# Fitting a nanobody to an elongation factor surface

How can three loops grip a patch of β-strands where hydrophobic side chains lie among charged and polar ones? The binder must cover the former while leaving the latter with partners or access to water. Here the binder is a 125-residue nanobody, and the target is a translation elongation factor EFTu/EF1A C-terminal domain-containing protein from Strongyloidea. All structures and binding effects come from computation rather than measurement.

Target sequence: MALMSVSSKPLCCHRFVASLFLLSHSASHICVGFQATVCIGSVRQTAAIVDMDRPFLEQGKWATVMFELMSAPEHIRSGTPLILRQGRTKGMGEVINVIED

Starting nanobody: QVQLVESGGGSVQAGGSLRLSCAASGNISGVFAMGWFRQGPGKEREGVASIRRRIGYAYYTDSVKGRFTISQDNAKNTIYLQMNSLKPEDTAMYFCAGSTNLEALIRNLELFDYWGRGTQVTVSS

Co-folded model of the target and the binder:
Amino acid sequence: MALMSVSSKPLCCHRFVASLFLLSHSASHICVGFQATVCIGSVRQTAAIVDMDRPFLEQGKWATVMFELMSAPEHIRSGTPLILRQGRTKGMGEVINVIED
Amino acid sequence: QVQLVESGGGSVQAGGSLRLSCAASGNISGVFAMGWFRQGPGKEREGVASIRRRIGYAYYTDSVKGRFTISQDNAKNTIYLQMNSLKPEDTAMYFCAGSTNLEALIRNLELFDYWGRGTQVTVSS
Repeated sequence: MALMSVSSKPLCCHRFVASLFLLSHSASHICVGFQATVCIGSVRQTAAIVDMDRPFLEQGKWATVMFELMSAPEHIRSGTPLILRQGRTKGMGEVINVIED
Repeated sequence: QVQLVESGGGSVQAGGSLRLSCAASGNISGVFAMGWFRQGPGKEREGVASIRRRIGYAYYTDSVKGRFTISQDNAKNTIYLQMNSLKPEDTAMYFCAGSTNLEALIRNLELFDYWGRGTQVTVSS
């Protein structure tokens, strides 16, 4: 794969902000406190939603979400696609900003 | 609709300390981040520190890490900047700012919606 869209260096972080589209969810919505596996390039780890720009996120909608990694910090680059999975819950999005440690 | 008022600036010798305050009034329920920016003589305005109001996470520019501490008192809608081990290079007008954008970081000056008038900090050698 060509690296034609790489624009920033990965930053070591516990927290980052992403756009998130909720594709499917077994309940009516997700909100602050929800935990799921995030996949960001080679990073695969549990993250918690610690803040959102709306009170809850329903299937078929977008939100801007602040995530906190639950285990260890990771090297994450802004602009990287994000996949979210937990049981029957699925979402997709993109890393917008990384809060360097 | 949100007003920010800084205080605590002044003159101090190198190695000294100052504590800045920024009181917010108005409807701040939609403000996700507050922080401090500074502008030295002939320089561009730059981010210094910010705090995420709901979760308390603090973020600092590299040049002030370990010397400056940002904090908040949500009962008073006030943030503080404790500035220790001050250097002449810290001389600047210091501005309080707030953002209604969740993604705003101190490197994203353009995402800060509310600004104070500033307070001068002068550090002499």

Numbering runs sequentially along each chain, and residues belong to the binder unless marked as the target's. Binder positions 30–33 lie in CDR1, 52–59 in CDR2 and 101–111 in CDR3. Each candidate is made from and compared with the running best, initially the starting nanobody.

## N101D/E103S/L109P

Problem: Glu103 rests against target Val17 and Ile96, with a backbone hydrogen bond to target Asn97. Asn101 and Leu109 have no stable contacts. What does N101D/E103S/L109P do?

Solution: It is expected to enhance affinity and becomes the running best. Ser103 keeps the backbone bond and target Val17 but loses target Ile96. The contacts do not explain the gain.

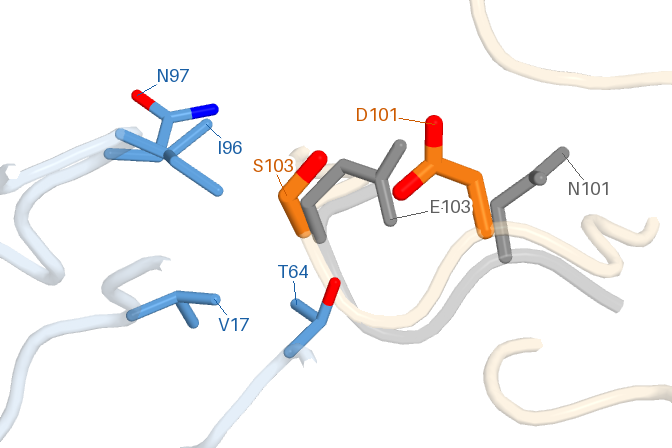
E103S and N101D near target Val17, Ile96 and Asn97, with old side chains gray, new ones orange and target residues blue. Here and below, any dashes link polar atoms that lie close in one sampled model; a bond that most other predictions lack is treated as absent in the text.

## Y59R/L102Y/R107I

Problem: Tyr59 touches target Ile99, Leu102 nestles among target Asp51, Met52, Thr64 and Val65, and Arg107 hydrogen-bonds to target Asn97 and Val98. How does Y59R/L102Y/R107I fare?

Solution: A large reduction in affinity is expected, and no reliable binding pose emerges. Tyrosine may crowd the leucine's site, though the other mutations could contribute.

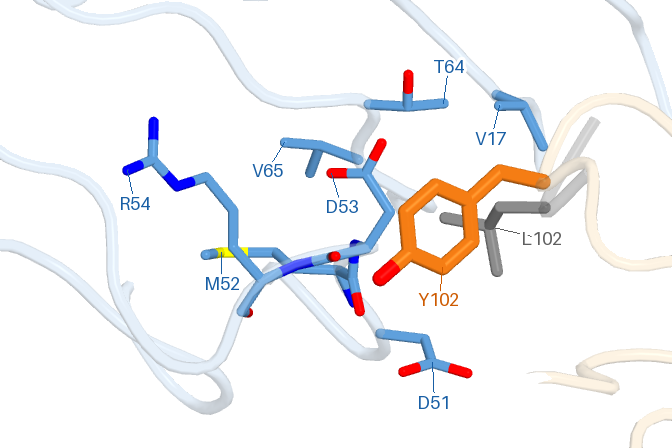
L102Y overlaid on the earlier pose, near target Asp51, Met52, Thr64 and Val65.

## R54H/L102H/N108Y

Problem: Arg54 forms a salt bridge with target Asp51, and Asn108 hydrogen-bonds to target Asn97. What if R54H/L102H/N108Y replaces both, along with Leu102?

Solution: This is expected to reduce affinity sharply, and the binder's placement becomes uncertain. Histidine, polar and mostly neutral, probably substitutes poorly for either a charged arginine or a hydrophobic leucine.

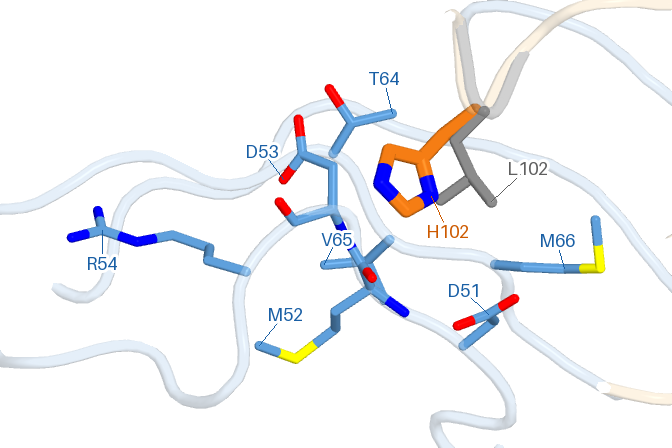
L102H overlaid on the earlier pose, near target Met52, Thr64 and Val65.

## R52Y

Problem: Arg52 lies against target Met66. What happens when R52Y puts an aromatic ring there?

Solution: The mutation is expected to reduce affinity. Tyr52 touches target Met66 and Ile99, but Tyr57 loses its hydrogen bond to target Glu68, and Tyr59 leaves target Ile99. Disturbing these neighbors may cost more than the ring contributes.

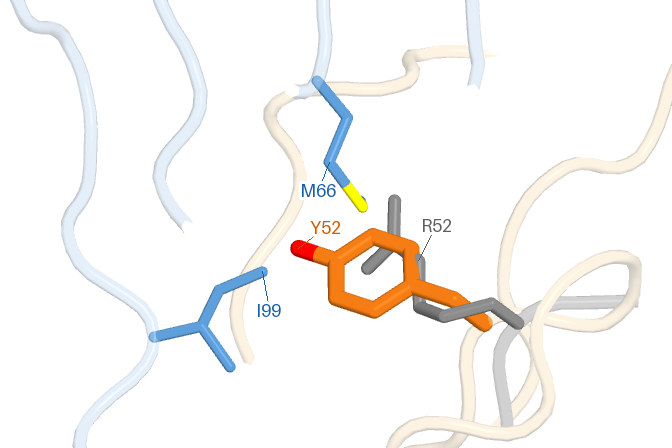
R52Y beside target Met66 and Ile99.

## Y57S/R107P/N108R

Problem: Tyr57 contacts target Arg15 and Glu68, while Arg107 and Asn108 both hydrogen-bond to target Asn97. What follows from Y57S/R107P/N108R?

Solution: Expected affinity falls steeply. The binder shifts, Ser57 and Arg108 only graze the target, and Pro107 has no stable contact. Losing hydrogen bonds in two loops at once is a plausible cause.

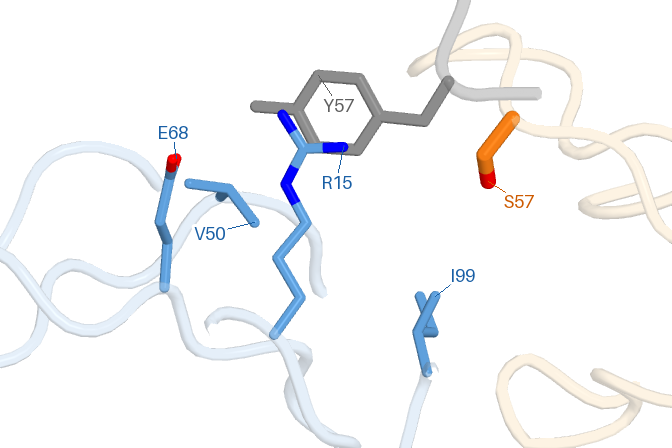
Y57S near target Arg15, Glu68 and Ile99.

## L102F

Problem: Leu102 spans target Asp51, Met52, Thr64 and Val65. How does the larger, still hydrophobic side chain of L102F compare?

Solution: It is expected to reduce affinity. Phe102 adds contacts with target Val17, Asp53 and Met66, while Ser103 loses target Val17. The rigid ring may touch more surface yet fit it less comfortably.

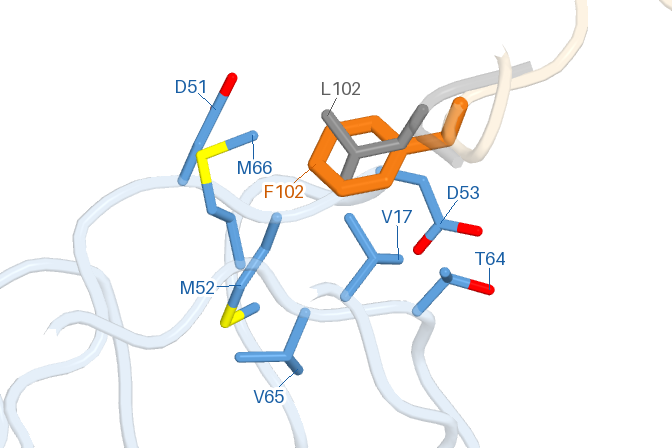
L102F among target Val17, Met52, Val65 and Met66.

## F32Y/L105R/N108T

Problem: Phe32 leans on target Asp53, Leu105 covers target Asn97 and Ile99, and Asn108 bonds to that same asparagine. What is the effect of F32Y/L105R/N108T?

Solution: The candidate is expected to reduce affinity greatly and has no dependable pose. Placing arginine's charge beside target Ile99 may be costly, but that mutation is not isolated.

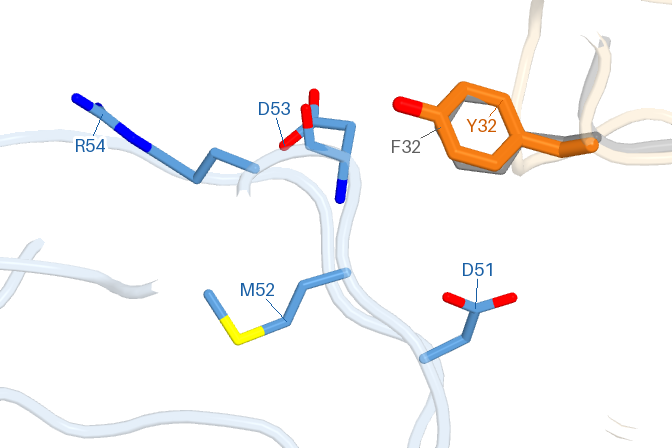
F32Y near target Asp51, Met52 and Asp53.

## Y57D/Y59E/L105Q

Problem: Tyr57 lies along target Arg15, while Tyr59 and Leu105 touch target Ile99. How do the more polar side chains of Y57D/Y59E/L105Q perform?

Solution: They are expected to reduce affinity substantially. Asp57 forms a salt bridge with target Arg15 and Gln105 still touches target Ile99, but Glu59 disengages and Arg107 trades its hydrogen bonds for a salt bridge with target Glu100. The new charge pairs apparently cannot repay the lost packing and bonds.

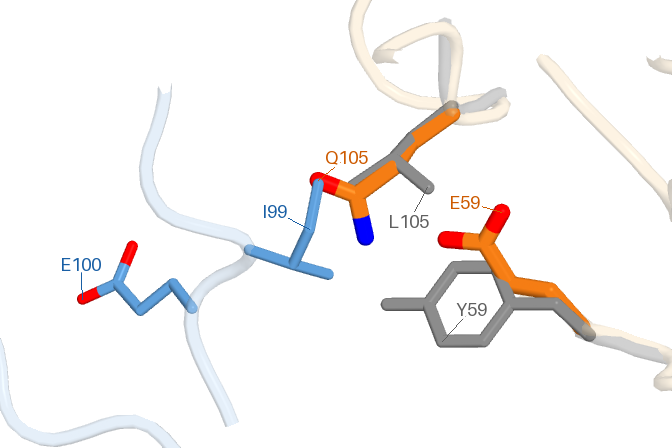
L105Q and Y59E near target Ile99 and Glu100, with the old binder overlaid on the new pose.

## F32V/R52N/R54Y/Y59L

Problem: Phe32, Arg52, Arg54 and Tyr59 meet target Asp53, Met66, Asp51 and Ile99, respectively. Where does F32V/R52N/R54Y/Y59L lead?

Solution: Greatly reduced affinity is expected, with no trustworthy pose. Tyrosine cannot reproduce the Arg54 salt bridge, which is one possible cause among several.

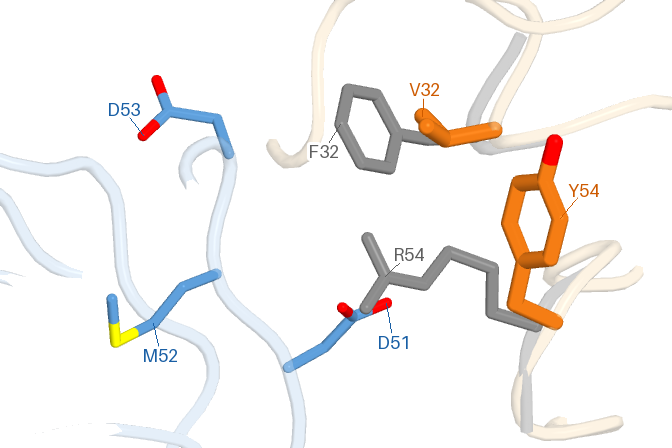
R54Y and F32V overlaid on the earlier pose, near target Asp51 and Asp53.

## R52Y/I55V/L111Q

Problem: Arg52 touches target Met66, Ile55 touches target Val50, and Leu111 has no stable partner. What does R52Y/I55V/L111Q bring?

Solution: The combination is expected to enhance affinity and is carried forward. Tyr52 covers target Met66 and Ile99, Val55 retains target Val50, and Gln111 brushes target Asn97. That asparagine gains a hydrogen bond from Ser103 and loses those from Arg107 and Asn108. Since R52Y alone is unfavorable, one or both companions matter; perhaps the smaller valine helps CDR2 accommodate the ring.

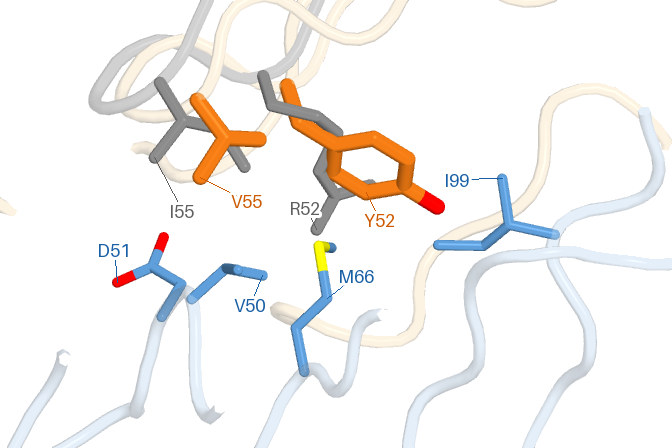
I55V and R52Y beside target Val50, Met66 and Ile99.

## Y59T/L102P/L105S

Problem: Tyr59 now skims target Glu100, Leu102 also reaches target Met66, and Leu105 rests on target Asn97. How does Y59T/L102P/L105S fare?

Solution: It is expected to reduce affinity severely, leaving the pose unresolved. Removing both leucines probably strips CDR3 of packing surface, and proline may also distort the loop.

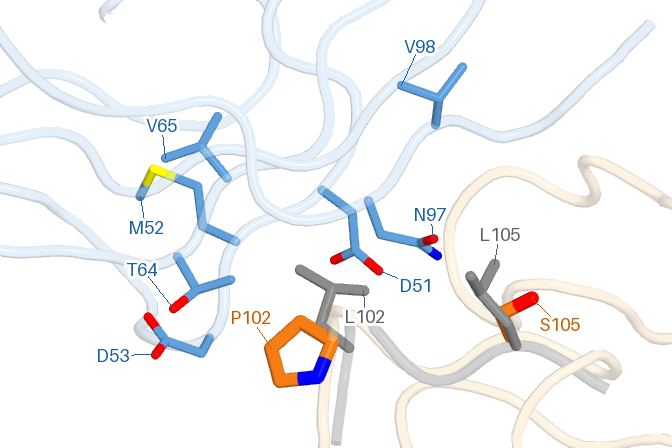
L102P and L105S near target Met52, Val65 and Asn97.

## L102F with Tyr52 and Val55 present

Problem: Leu102 contacts target Asp51, Met52, Thr64, Val65 and Met66. What does L102F do in this background?

Solution: A large reduction in affinity is expected. The ring reaches the same residues as before, but the binder shifts and Ser103 loses its hydrogen bonds to target Asn97. The extra bulk seems to displace the loop.

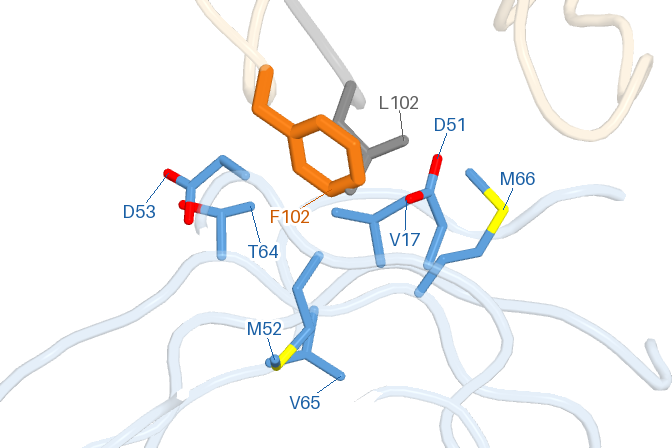
L102F among target Val17, Asp51, Thr64 and Met66.

## G30N/Y57S/A58T/R107S

Problem: Tyr57 lies against target Arg15, Val50 and Met66 and hydrogen-bonds to target Glu68. Gly30, Ala58 and Arg107 make little or no contact. What results from G30N/Y57S/A58T/R107S?

Solution: Enhanced affinity is expected, making this the running best. Ser57 hydrogen-bonds to target Arg15 and touches target Ile99, which Thr58 grazes. Val55 gains a backbone hydrogen bond to target Arg15 and contact with target Met66. Serine may let CDR2 settle closer, although Y57S also appears in an unfavorable candidate and cannot take sole credit.

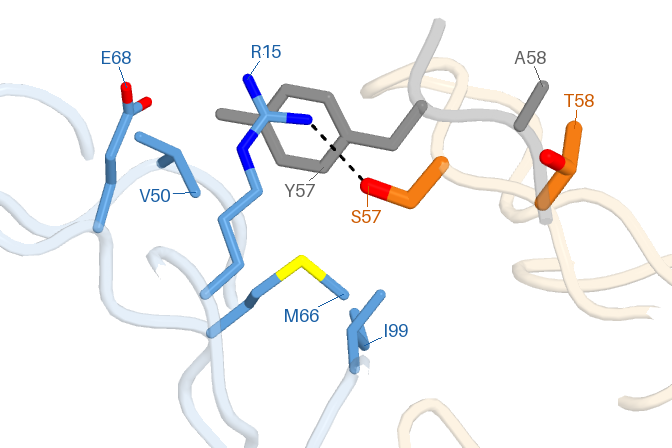
Y57S and A58T near target Arg15, Met66 and Ile99.

## A33L

Problem: Ala33, next to Phe32, makes no stable target contact. Does enlarging it through A33L matter?

Solution: The mutation is expected to enhance affinity and is kept. Leu33 also lacks a target partner, so contacts offer no explanation. It might brace the loops from within the nanobody.

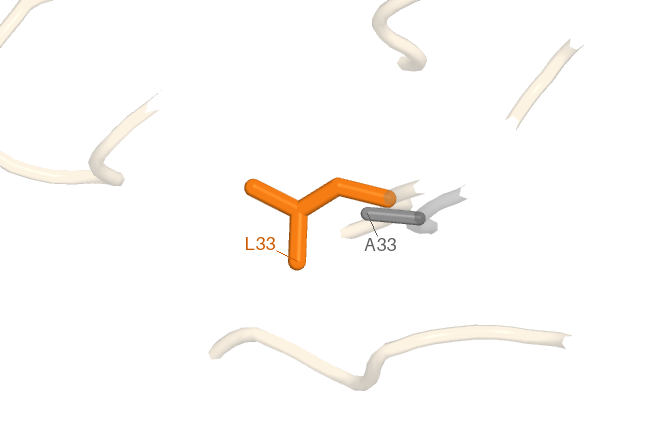
A33L, with no target residue close enough to draw.

## F32L

Problem: Phe32 now lies across target Asp51 and Asp53. What happens when F32L exchanges its ring for a branched chain?

Solution: Expected affinity is reduced. Leu32 keeps only target Asp53, and the loss comes despite new contacts elsewhere. The flat ring probably covers this edge better.

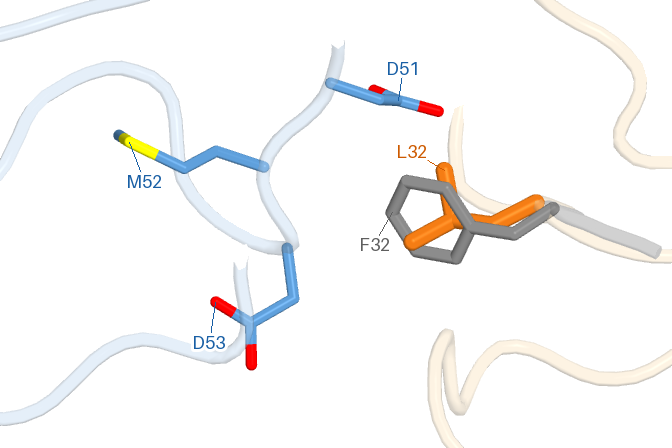
F32L beside target Asp51, Met52 and Asp53.

## V55G/S57A/L102V/S103D

Problem: Val55 and Ser57 hydrogen-bond to target Arg15, Leu102 sits by target Met52 and Val65, and Ser103 meets target Ile96 and Asn97. How does V55G/S57A/L102V/S103D compare?

Solution: This set is expected to reduce affinity sharply and yields no reliable pose. Trimming two hydrophobic side chains and removing the Ser57 hydroxyl plausibly loosens both loops.

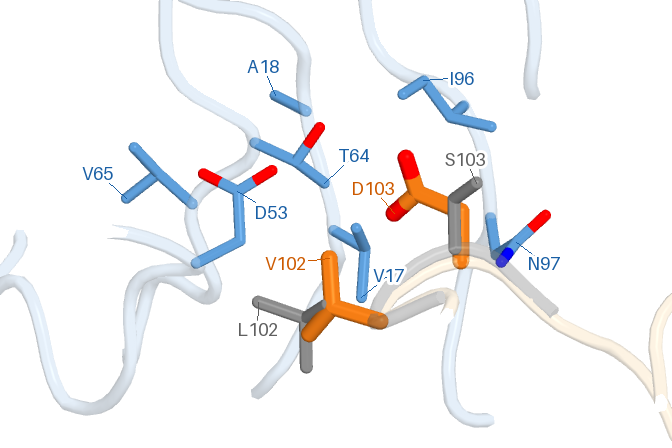
L102V and S103D overlaid on the earlier pose, near target Val65, Ile96 and Asn97.

## L102Y/A104M/S107F

Problem: Leu102 contacts target Asp51, Met52, Thr64 and Val65, Ala104 just reaches target Asn97, and Ser107 has no stable partner. What comes of enlarging them with L102Y/A104M/S107F?

Solution: Much lower affinity is expected. Tyr102 hydrogen-bonds to target Asp51 but leaves target Met52 and Val65. Met104 gains a backbone bond to target Asn97, while Ser103 loses its own and Leu105 loses its packing there. The added bulk may push CDR3 out of position.

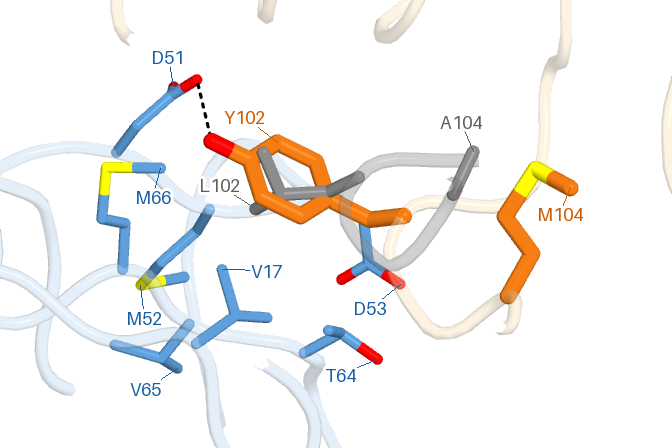
L102Y and A104M near target Val17, Asp51 and Thr64.

## R54G/V55L/L102V

Problem: Arg54 pairs with target Asp51 and hydrogen-bonds to the backbone of target Met52, which Leu102 also touches. Val55 covers target Val50 and Met66. What does R54G/V55L/L102V do?

Solution: It is expected to reduce affinity greatly, and the pose is uncertain. Glycine cannot form the salt bridge, and valine may be too short to fill the leucine's site.

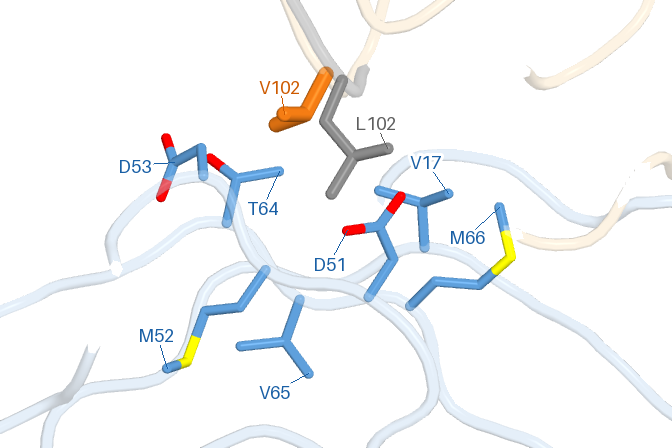
L102V overlaid on the earlier pose, near target Met52, Thor64 and Val65.

## What this target wants from a binder

The best design overall is the A33L candidate, which carries G30N/A33L/R52Y/I55V/Y57S/A58T/N101D/E103S/R107S/L109P/L111Q. Together these mutations are expected to enhance affinity greatly over the start, and the interface is confidently modelled.

Final nanobody: QVQLVESGGGSVQAGGSLRLSCAASGNISNVFLMGWFRQGPGKEREGVASIYRRVGSTYYTDSVKGRFTISQDNAKNTIYLQMNSLKPEDTAMYFCAGSTDLSALISNPEQFDYWGRGTQVTVSS

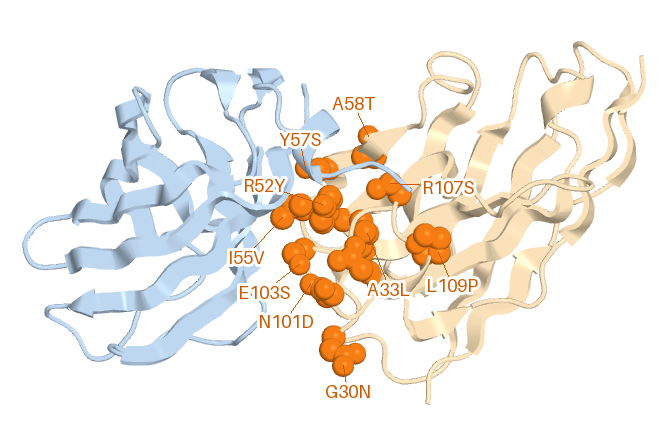
The final complex, with the target pale blue, the binder pale orange and mutated side chains as orange spheres.

The predictions favor leucine at binder position 102, seated among target Asp51, Met52, Thr64 and Val65. Phenylalanine does worse in two backgrounds, and every combination that replaces this leucine does far worse. Nearby, Ser103 supplies a backbone hydrogen bond to target Asn97, and hydrophobic Leu105 rests against the same residue.

At the acidic edge, they favor aromatic Phe32 over target Asp51 and Asp53, with positive Arg54 pairing with target Asp51, although Arg54 is never mutated alone. Elsewhere in CDR2 they favor a matched set: Tyr52 on target Met66 and Ile99, compact Val55 on target Val50, and small, polar Ser57 bonding to target Arg15. Leucine at position 33 helps without any stable target contact.

They disfavor resizing Leu102 and combinations that remove the Arg54 charge or make position 105 polar. Extra contacts or salt bridges do not guarantee higher predicted affinity, particularly when they displace existing packing and hydrogen bonds.